Mutating a minibinder against a phage tail assembly chaperone

The target is the phage tail assembly chaperone protein (E, or 41 or 14) from Micrococcales.

Target sequence: MTTSTPAKKTMGPKRKGKKQYAQVTFPFEGFEGDFTLPKISTIPIGILAGLDEGEMAKFGKFLDEYAPGTSEAFLDLDSDELGDFMKAWSEAGGDNTPKSSN

Starting binder: SRYMRLLVEFLYLFLQAFMRYLKLEREKRQIEELREEVEETGDEELERELRRREKEYREAKRDFEEYFKEVRPPLRKLFKRILEAMR

In silico complex, binder last:
């Protein structure tokens, strides 16, 4: 008589389809083809928090989910190119850079 | 904006570490492939190369771990500032 089982199975919480990360596509000197990356301003905070745990693999998975092969392209990027790369990435997203810098 | 500047600074430091991490992982995979070849062939020249690369890998990994210990505090500070800027 005491049937306390749920009357109907409800789906647990599911991610709503509103979380679409804007992508940017840009060329970079020395590479064939374009990079496709998430717009920097839309990168989810959760992957940034994983840095306290020291896990680099989580970021690689994030990149590969957005654009397969991106981790391989980073293997070919030199450390001294990273500054210019970040600038190209930021500009492709339409992020403001200071126009009047000293 | 301040949020974007902080995020770009954070990513710059993180990506420097990430690129080193990827190179270490690639070397680790190449060492595993070389080890399999040594086991299959018994080639003494390849075994000497394997031992050399293993030693160099352990040193590079240790250097990376020391490097990342020093990078982690400024990354945490930037992350905290990013969270504060989101308010």
């Amino acid at each position: 008589m005491t049937t306390s089982t749920p009357a109907k199975k409800t789906m647990g919480p599911k991610r709503k389809g509103k979380k679409q990360y804007a992508q940017v596509t840009f060329p970079f000197e020395g590479f064939e083809g374009d990079f496709t990356l998430p717009k920097i301003s839309t990168i989810p905070i959760g992957i940034l928090a994983g840095l306290d745990e020291g896990e680099m693999a989580k970021f690689g998975k994030f990149l590969d989910e957005y654009a397969p092969g991106t981790s391989e392209a980073f293997l070919d990027l030199d450390s001294d190119e990273l500054g210019d790369f970040m600038k190209a990435w930021s500009e492709a997203g339409g992020d403001n850079t200071p126009k009047s810098s000293n | 904006s301040r949020y974007m500047r902080l995020l770009v600074e954070f990513l710059y430091l993180f990506l420097q570490a990430f690129m080193r991490y990827l190179k270490l992982e690639r070397e680790k995979r190449q060492i595993e492939e070389l080890r399999e070849e040594v086991e299959e062939t018994g080639d003494e020249e390849l075994e000497r190369e394997l031992r050399r690369r293993e030693k160099e890998y352990r040193e590079a990994k240790r250097d990376f771990e020391e490097y990342f210990k020093e990078v982690r505090p400024p990354l945490r500070k930037l992350f905290k500032r990013i969270l504060e800027a989101m308010r």

All structures and changes in binding described here are computed, not measured.

Does M4→E, in the binder's first helix, improve recognition of the target?

Prediction: No; recognition is about the same. Methionine touches target S41 and D95, while glutamate keeps only S41, which binder Y3 now also meets. The starting design remains the incumbent, the best so far, on which each variant is built.

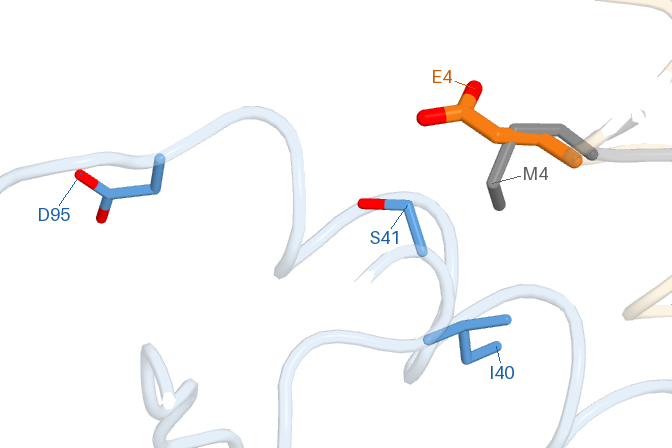
M4→E near target I40, S41 and D95, with the old side chain gray, the new one orange and target residues blue. The close-ups each come from a single predicted structure, whose polar contacts are dashed; the text follows the consensus of the predictions, so the two can differ.

Does L15→P undermine what the incumbent already does well?

Prediction: Yes, severely. Leucine sits against the hydrophobic target residues F59, F74 and L82; with proline, the binder cannot be placed reliably. Proline lacks a backbone amide hydrogen and probably disrupts the first helix.

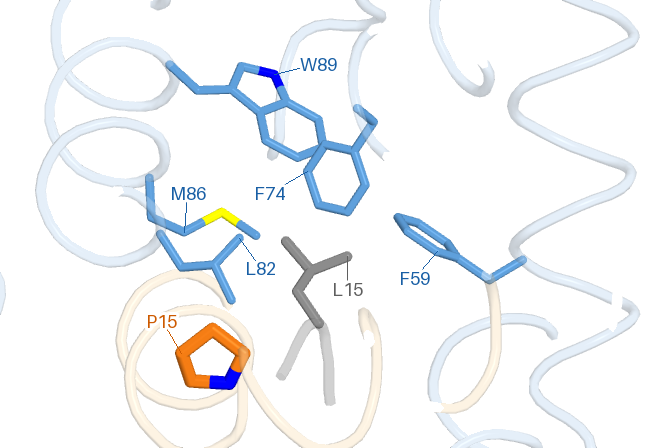
L15→P near target F59, F74 and L82.

Do L15→V and Y21→W together cost anything in binding?

Prediction: No, binding improves, and this variant becomes the incumbent. Valine retains leucine's partners. Tyrosine meets only target M56, whereas the larger tryptophan also reaches E53 and A57. Binder F10 gains target I45 as binder M86 loses it, and binder Y12 gains target M86. Neither mutation can be credited alone.

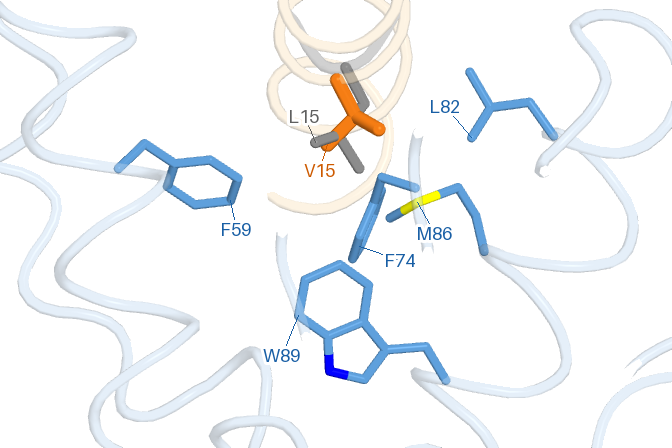
L15→V near target F59, F74 and L82.

What is the verdict on the binder mutations L22→F and L75→E?

Prediction: Detrimental. F22 keeps target L75 but trades F74 for S71. Binder E75 still meets target L51, putting a charge against a hydrophobic side chain, and V15 loses target L82. Either mutation could be responsible, and a new salt bridge from binder R26 to target E72 does not compensate.

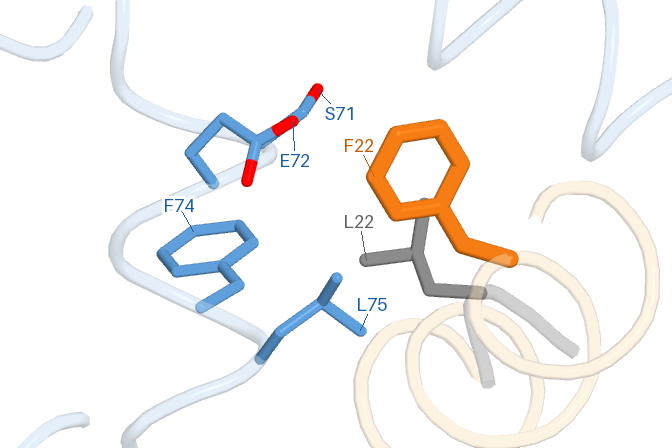
L22→F near target S71, E72, F74 and L75.

How would L7→Y with M19→L change the interaction?

Prediction: They would weaken it. Y7 keeps target I40, adds S41 and I45, and hydrogen-bonds to the I43 backbone. However, L19 loses target L77, binder V15 loses target F74, and binder F10 loses target I45. These hydrophobic losses may outweigh the additions.

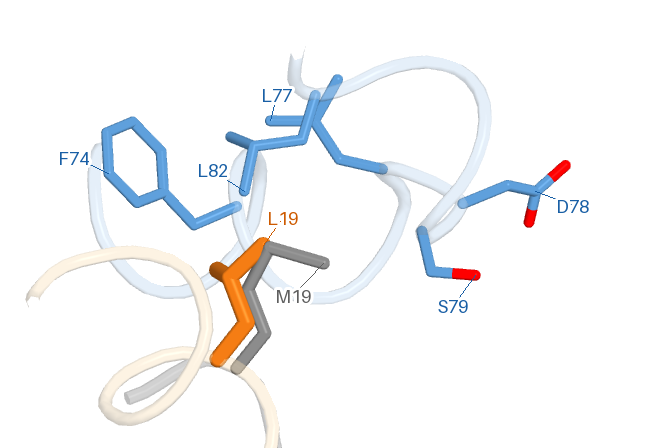
M19→L near target F74, L77 and L82.

Does V15→F improve recognition of the target?

Prediction: No, recognition worsens. Phenylalanine keeps target F59, F74 and L82 and reaches W89, but binder Y12 loses target M86 and binder M19 loses target F74. The rigid ring may crowd its neighbours out of position.

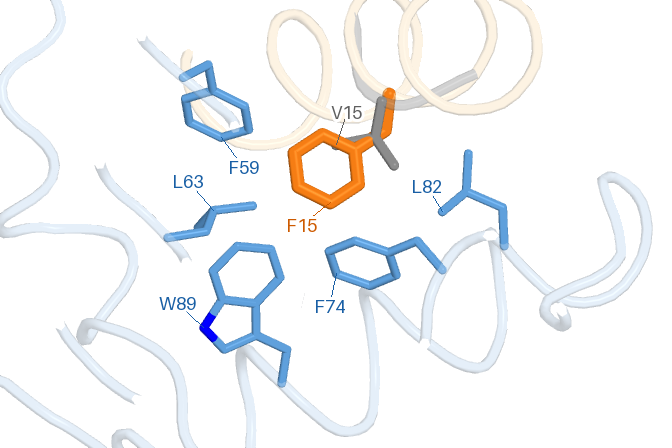
V15→F near target F59, F74, L82 and W89.

Does R26→H undermine the incumbent's hold on the target?

Prediction: No, the variant keeps pace, though a tie leaves the incumbent in place. Both side chains rest against target L75, so that contact apparently does not need arginine.

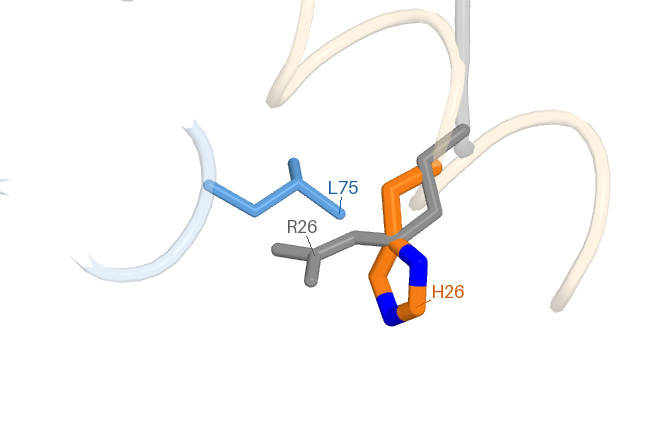
R26→H beside target L75.

Do Y12→E and V15→F cost any binding?

Prediction: Yes, binding weakens. E12 keeps target L82 and M86 but loses G83, and its charge seems ill suited to these nonpolar partners. F15 again reaches target W89. Since V15→F is unfavorable alone, glutamate's share is unclear.

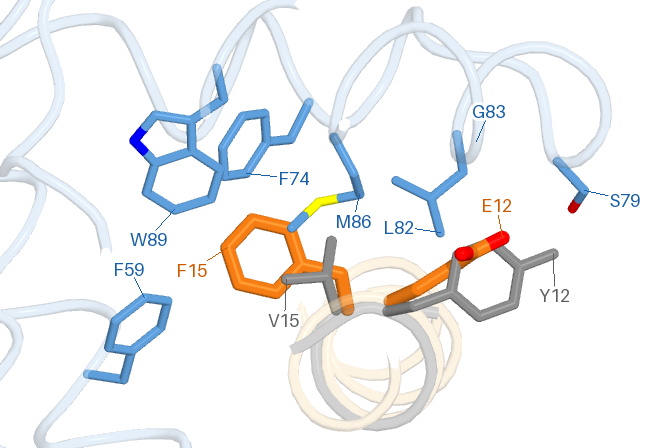
Y12→E and V15→F near target F59, F74, L82, G83, M86 and W89.

What is the verdict on W21→Y?

Prediction: Neutral, so W21 stays. The restored tyrosine now touches target E53, M56 and A57, just as tryptophan does, suggesting that the earlier gain does not depend on the larger ring.

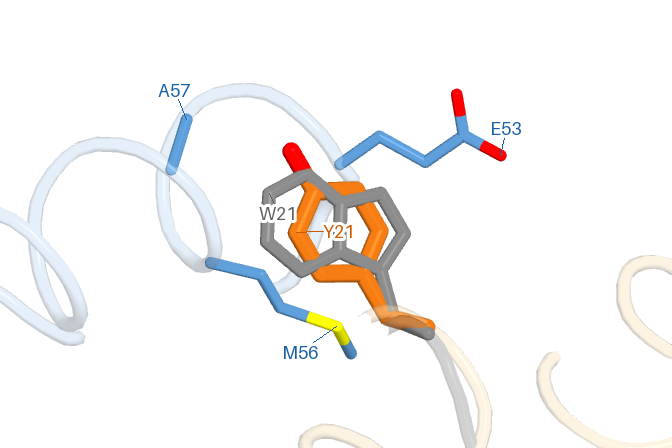
W21→Y near target E53, M56 and A57.

How would V15→Y change the interaction?

Prediction: It would weaken it greatly. Valine fits against target F59, F74 and L82, but tyrosine yields no dependable model of the complex. A bulky ring with a hydroxyl to bury is plausibly even harder to accommodate here than phenylalanine.

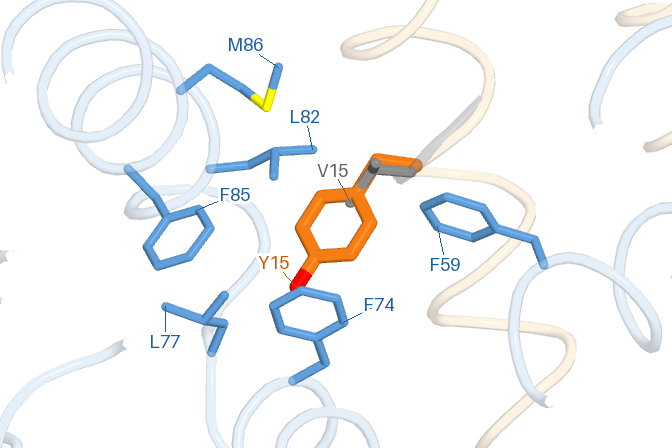
V15→Y near target F59, F74, L77 and L82.

Does W21→I confer better recognition?

Prediction: No; recognition is essentially unaffected. Isoleucine keeps target E53 and M56 but loses A57. Other contacts shift both ways, with binder L11 gaining target L48 and binder F18 losing target M56. Position 21 seems not to require an aromatic ring.

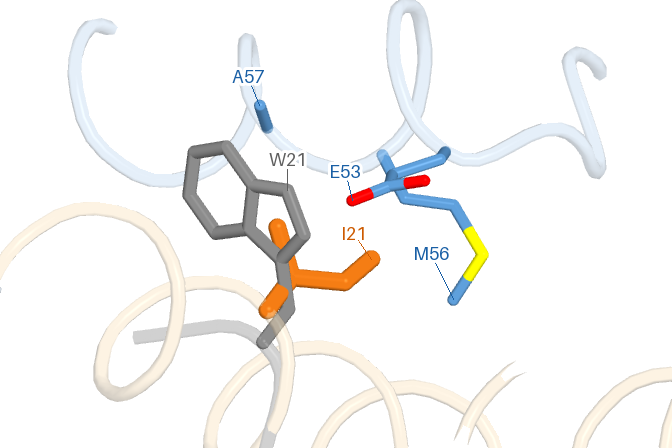
W21→I near target E53, M56 and A57.

Does V15→M undermine what the incumbent does well?

Prediction: No, it stays level. Methionine meets the same target F59, F74 and L82, although some other contacts loosen, including binder M19 with target F74. Its flexible chain can probably adapt where a ring cannot.

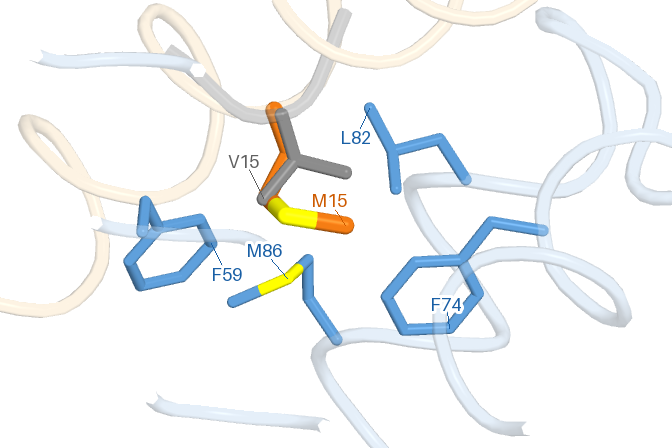
V15→M near target F59, F74, L82 and M86.

Is there a binding cost to R26→W with R72→L?

Prediction: No, binding holds, and the incumbent stands. W26 keeps the contact with target L75. On the second helix, L72 still touches target L51 but gives up arginine's hydrogen bond to that residue's backbone, with no evident net penalty.

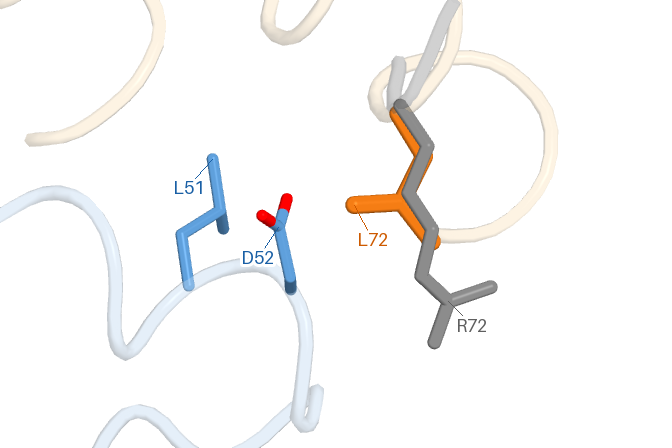
R72→L near target L51 and D52.

What is the verdict on R76→H?

Prediction: Highly beneficial, and this variant becomes the incumbent. Arginine, on the second helix, only grazes target L51; histidine lies against target D52 and hydrogen-bonds to it. The shorter side chain seems to put a donor at a suitable distance. Binder L7, F10 and F68 also gain target L48, D52 and G54, respectively, while some contacts lapse, such as binder F14 with target L48. A wider resettling may therefore contribute.

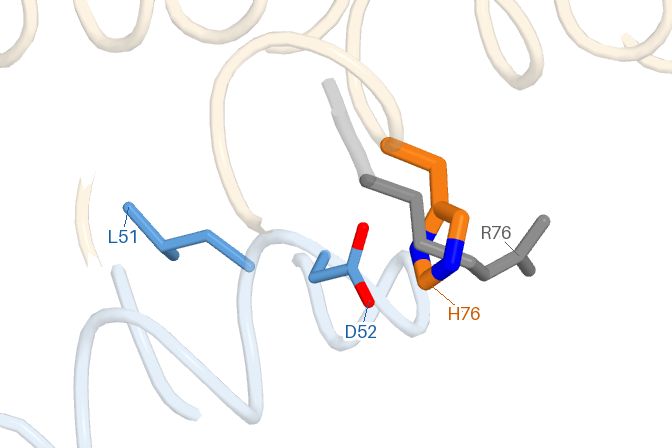
R76→H near target L51 and D52.

How would F79→S change the interaction?

Prediction: It would weaken it sharply. Phenylalanine, on the second helix, spans target I45, L48, A49 and D52, while serine makes no lasting contact, probably leaving a largely hydrophobic patch uncovered. The contacts just gained by binder L7, F10 and F68 also vanish, and a salt bridge from binder K61 to target E53 cannot make up the difference.

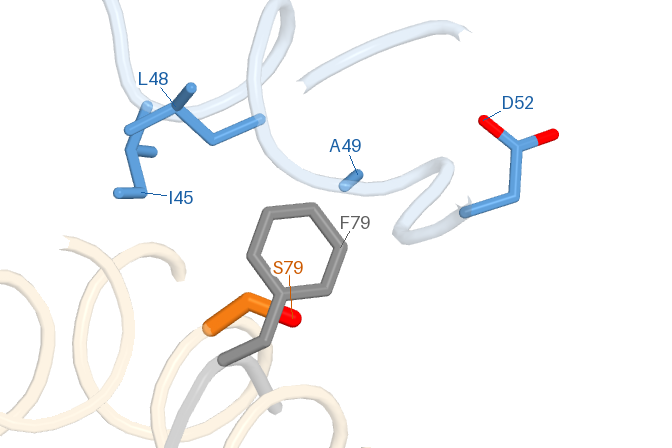
F79→S near target I45, L48, A49 and D52.

Does A17→F improve recognition?

Prediction: No, it worsens. Alanine scarcely reaches target M56. Phenylalanine makes fuller contact, but binder F68 loses M56 and binder V15 loses target F59. The ring may intrude on a site that is already well covered.

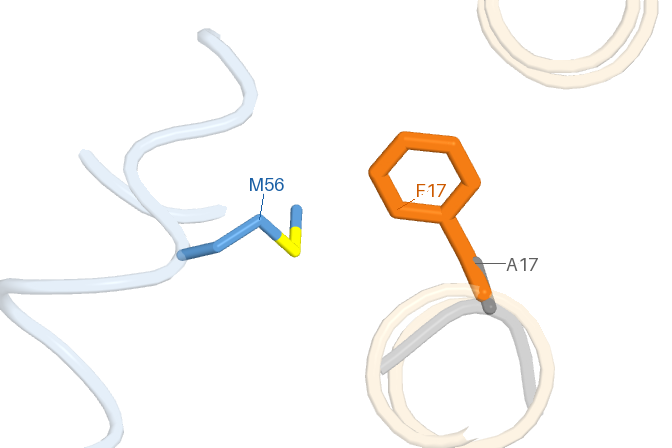
A17→F beside target M56.

Do F14→W and W21→F undermine the incumbent's fit?

Prediction: Yes, they do. W14 keeps target L51, G54, M56 and F59 and adds E55, while F21 keeps target M56 but loses A57. Binder V15, F18 and L22 lose target F59, L63 and F74, respectively. Since position 21 tolerates other substitutions, bulk at 14 is the likelier cause, though it is not tested alone.

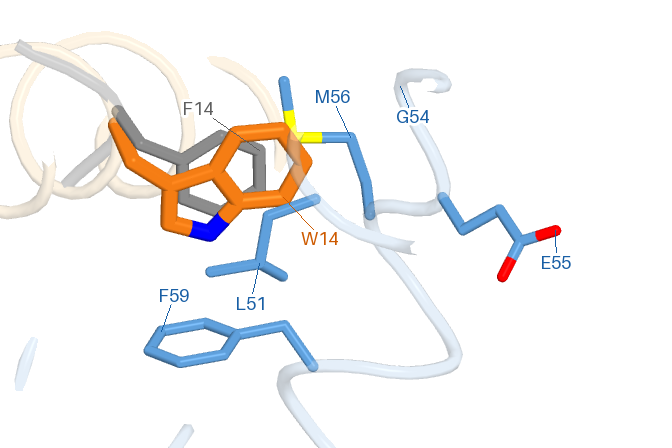
F14→W near target L51, G54, E55, M56 and F59.

Do V15→L and E66→A cost anything in binding?

Prediction: No, binding holds without improving. Leucine shares valine's partners, target F59, F74 and L82, and neither side chain at binder position 66 engages the target consistently.

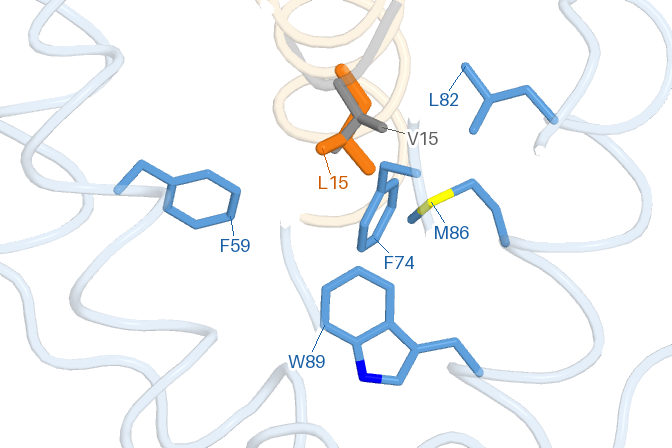
V15→L near target F59, F74 and L82.

The best design overall carries L15→V, Y21→W and R76→H. It is predicted to bind far better than the start, with a confidently modelled interface.

Final binder: SRYMRLLVEFLYLFVQAFMRWLKLEREKRQIEELREEVEETGDEELERELRRREKEYREAKRDFEEYFKEVRPPLHKLFKRILEAMR

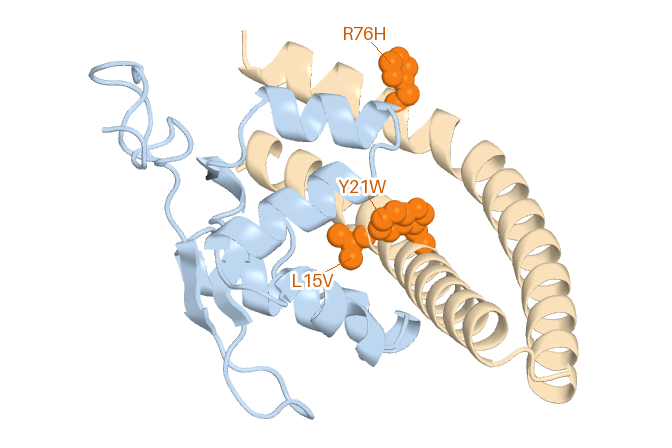
The final complex, with the target pale blue, the binder pale orange and side chains that differ from the start as orange spheres.

The predictions favor a mostly hydrophobic face on the binder's first helix, where L11, F14, V15, F18 and M19 cover target residues including I40, M56, F59, F74 and L82. Position 15 suits valine, leucine or methionine. Position 21 accepts tryptophan, tyrosine or isoleucine against target M56, and binder positions 4 and 26 also tolerate change. On the second helix, the predictions favor histidine at 76, hydrogen-bonded to target D52, and a large hydrophobic side chain such as phenylalanine at 79, over target I45, L48 and A49.

They disfavor proline, phenylalanine or tyrosine at 15, a small polar residue at 79, and extra bulk at 17 and possibly 14. A larger side chain that reaches new target residues can still lower predicted binding when its neighbours lose their own contacts.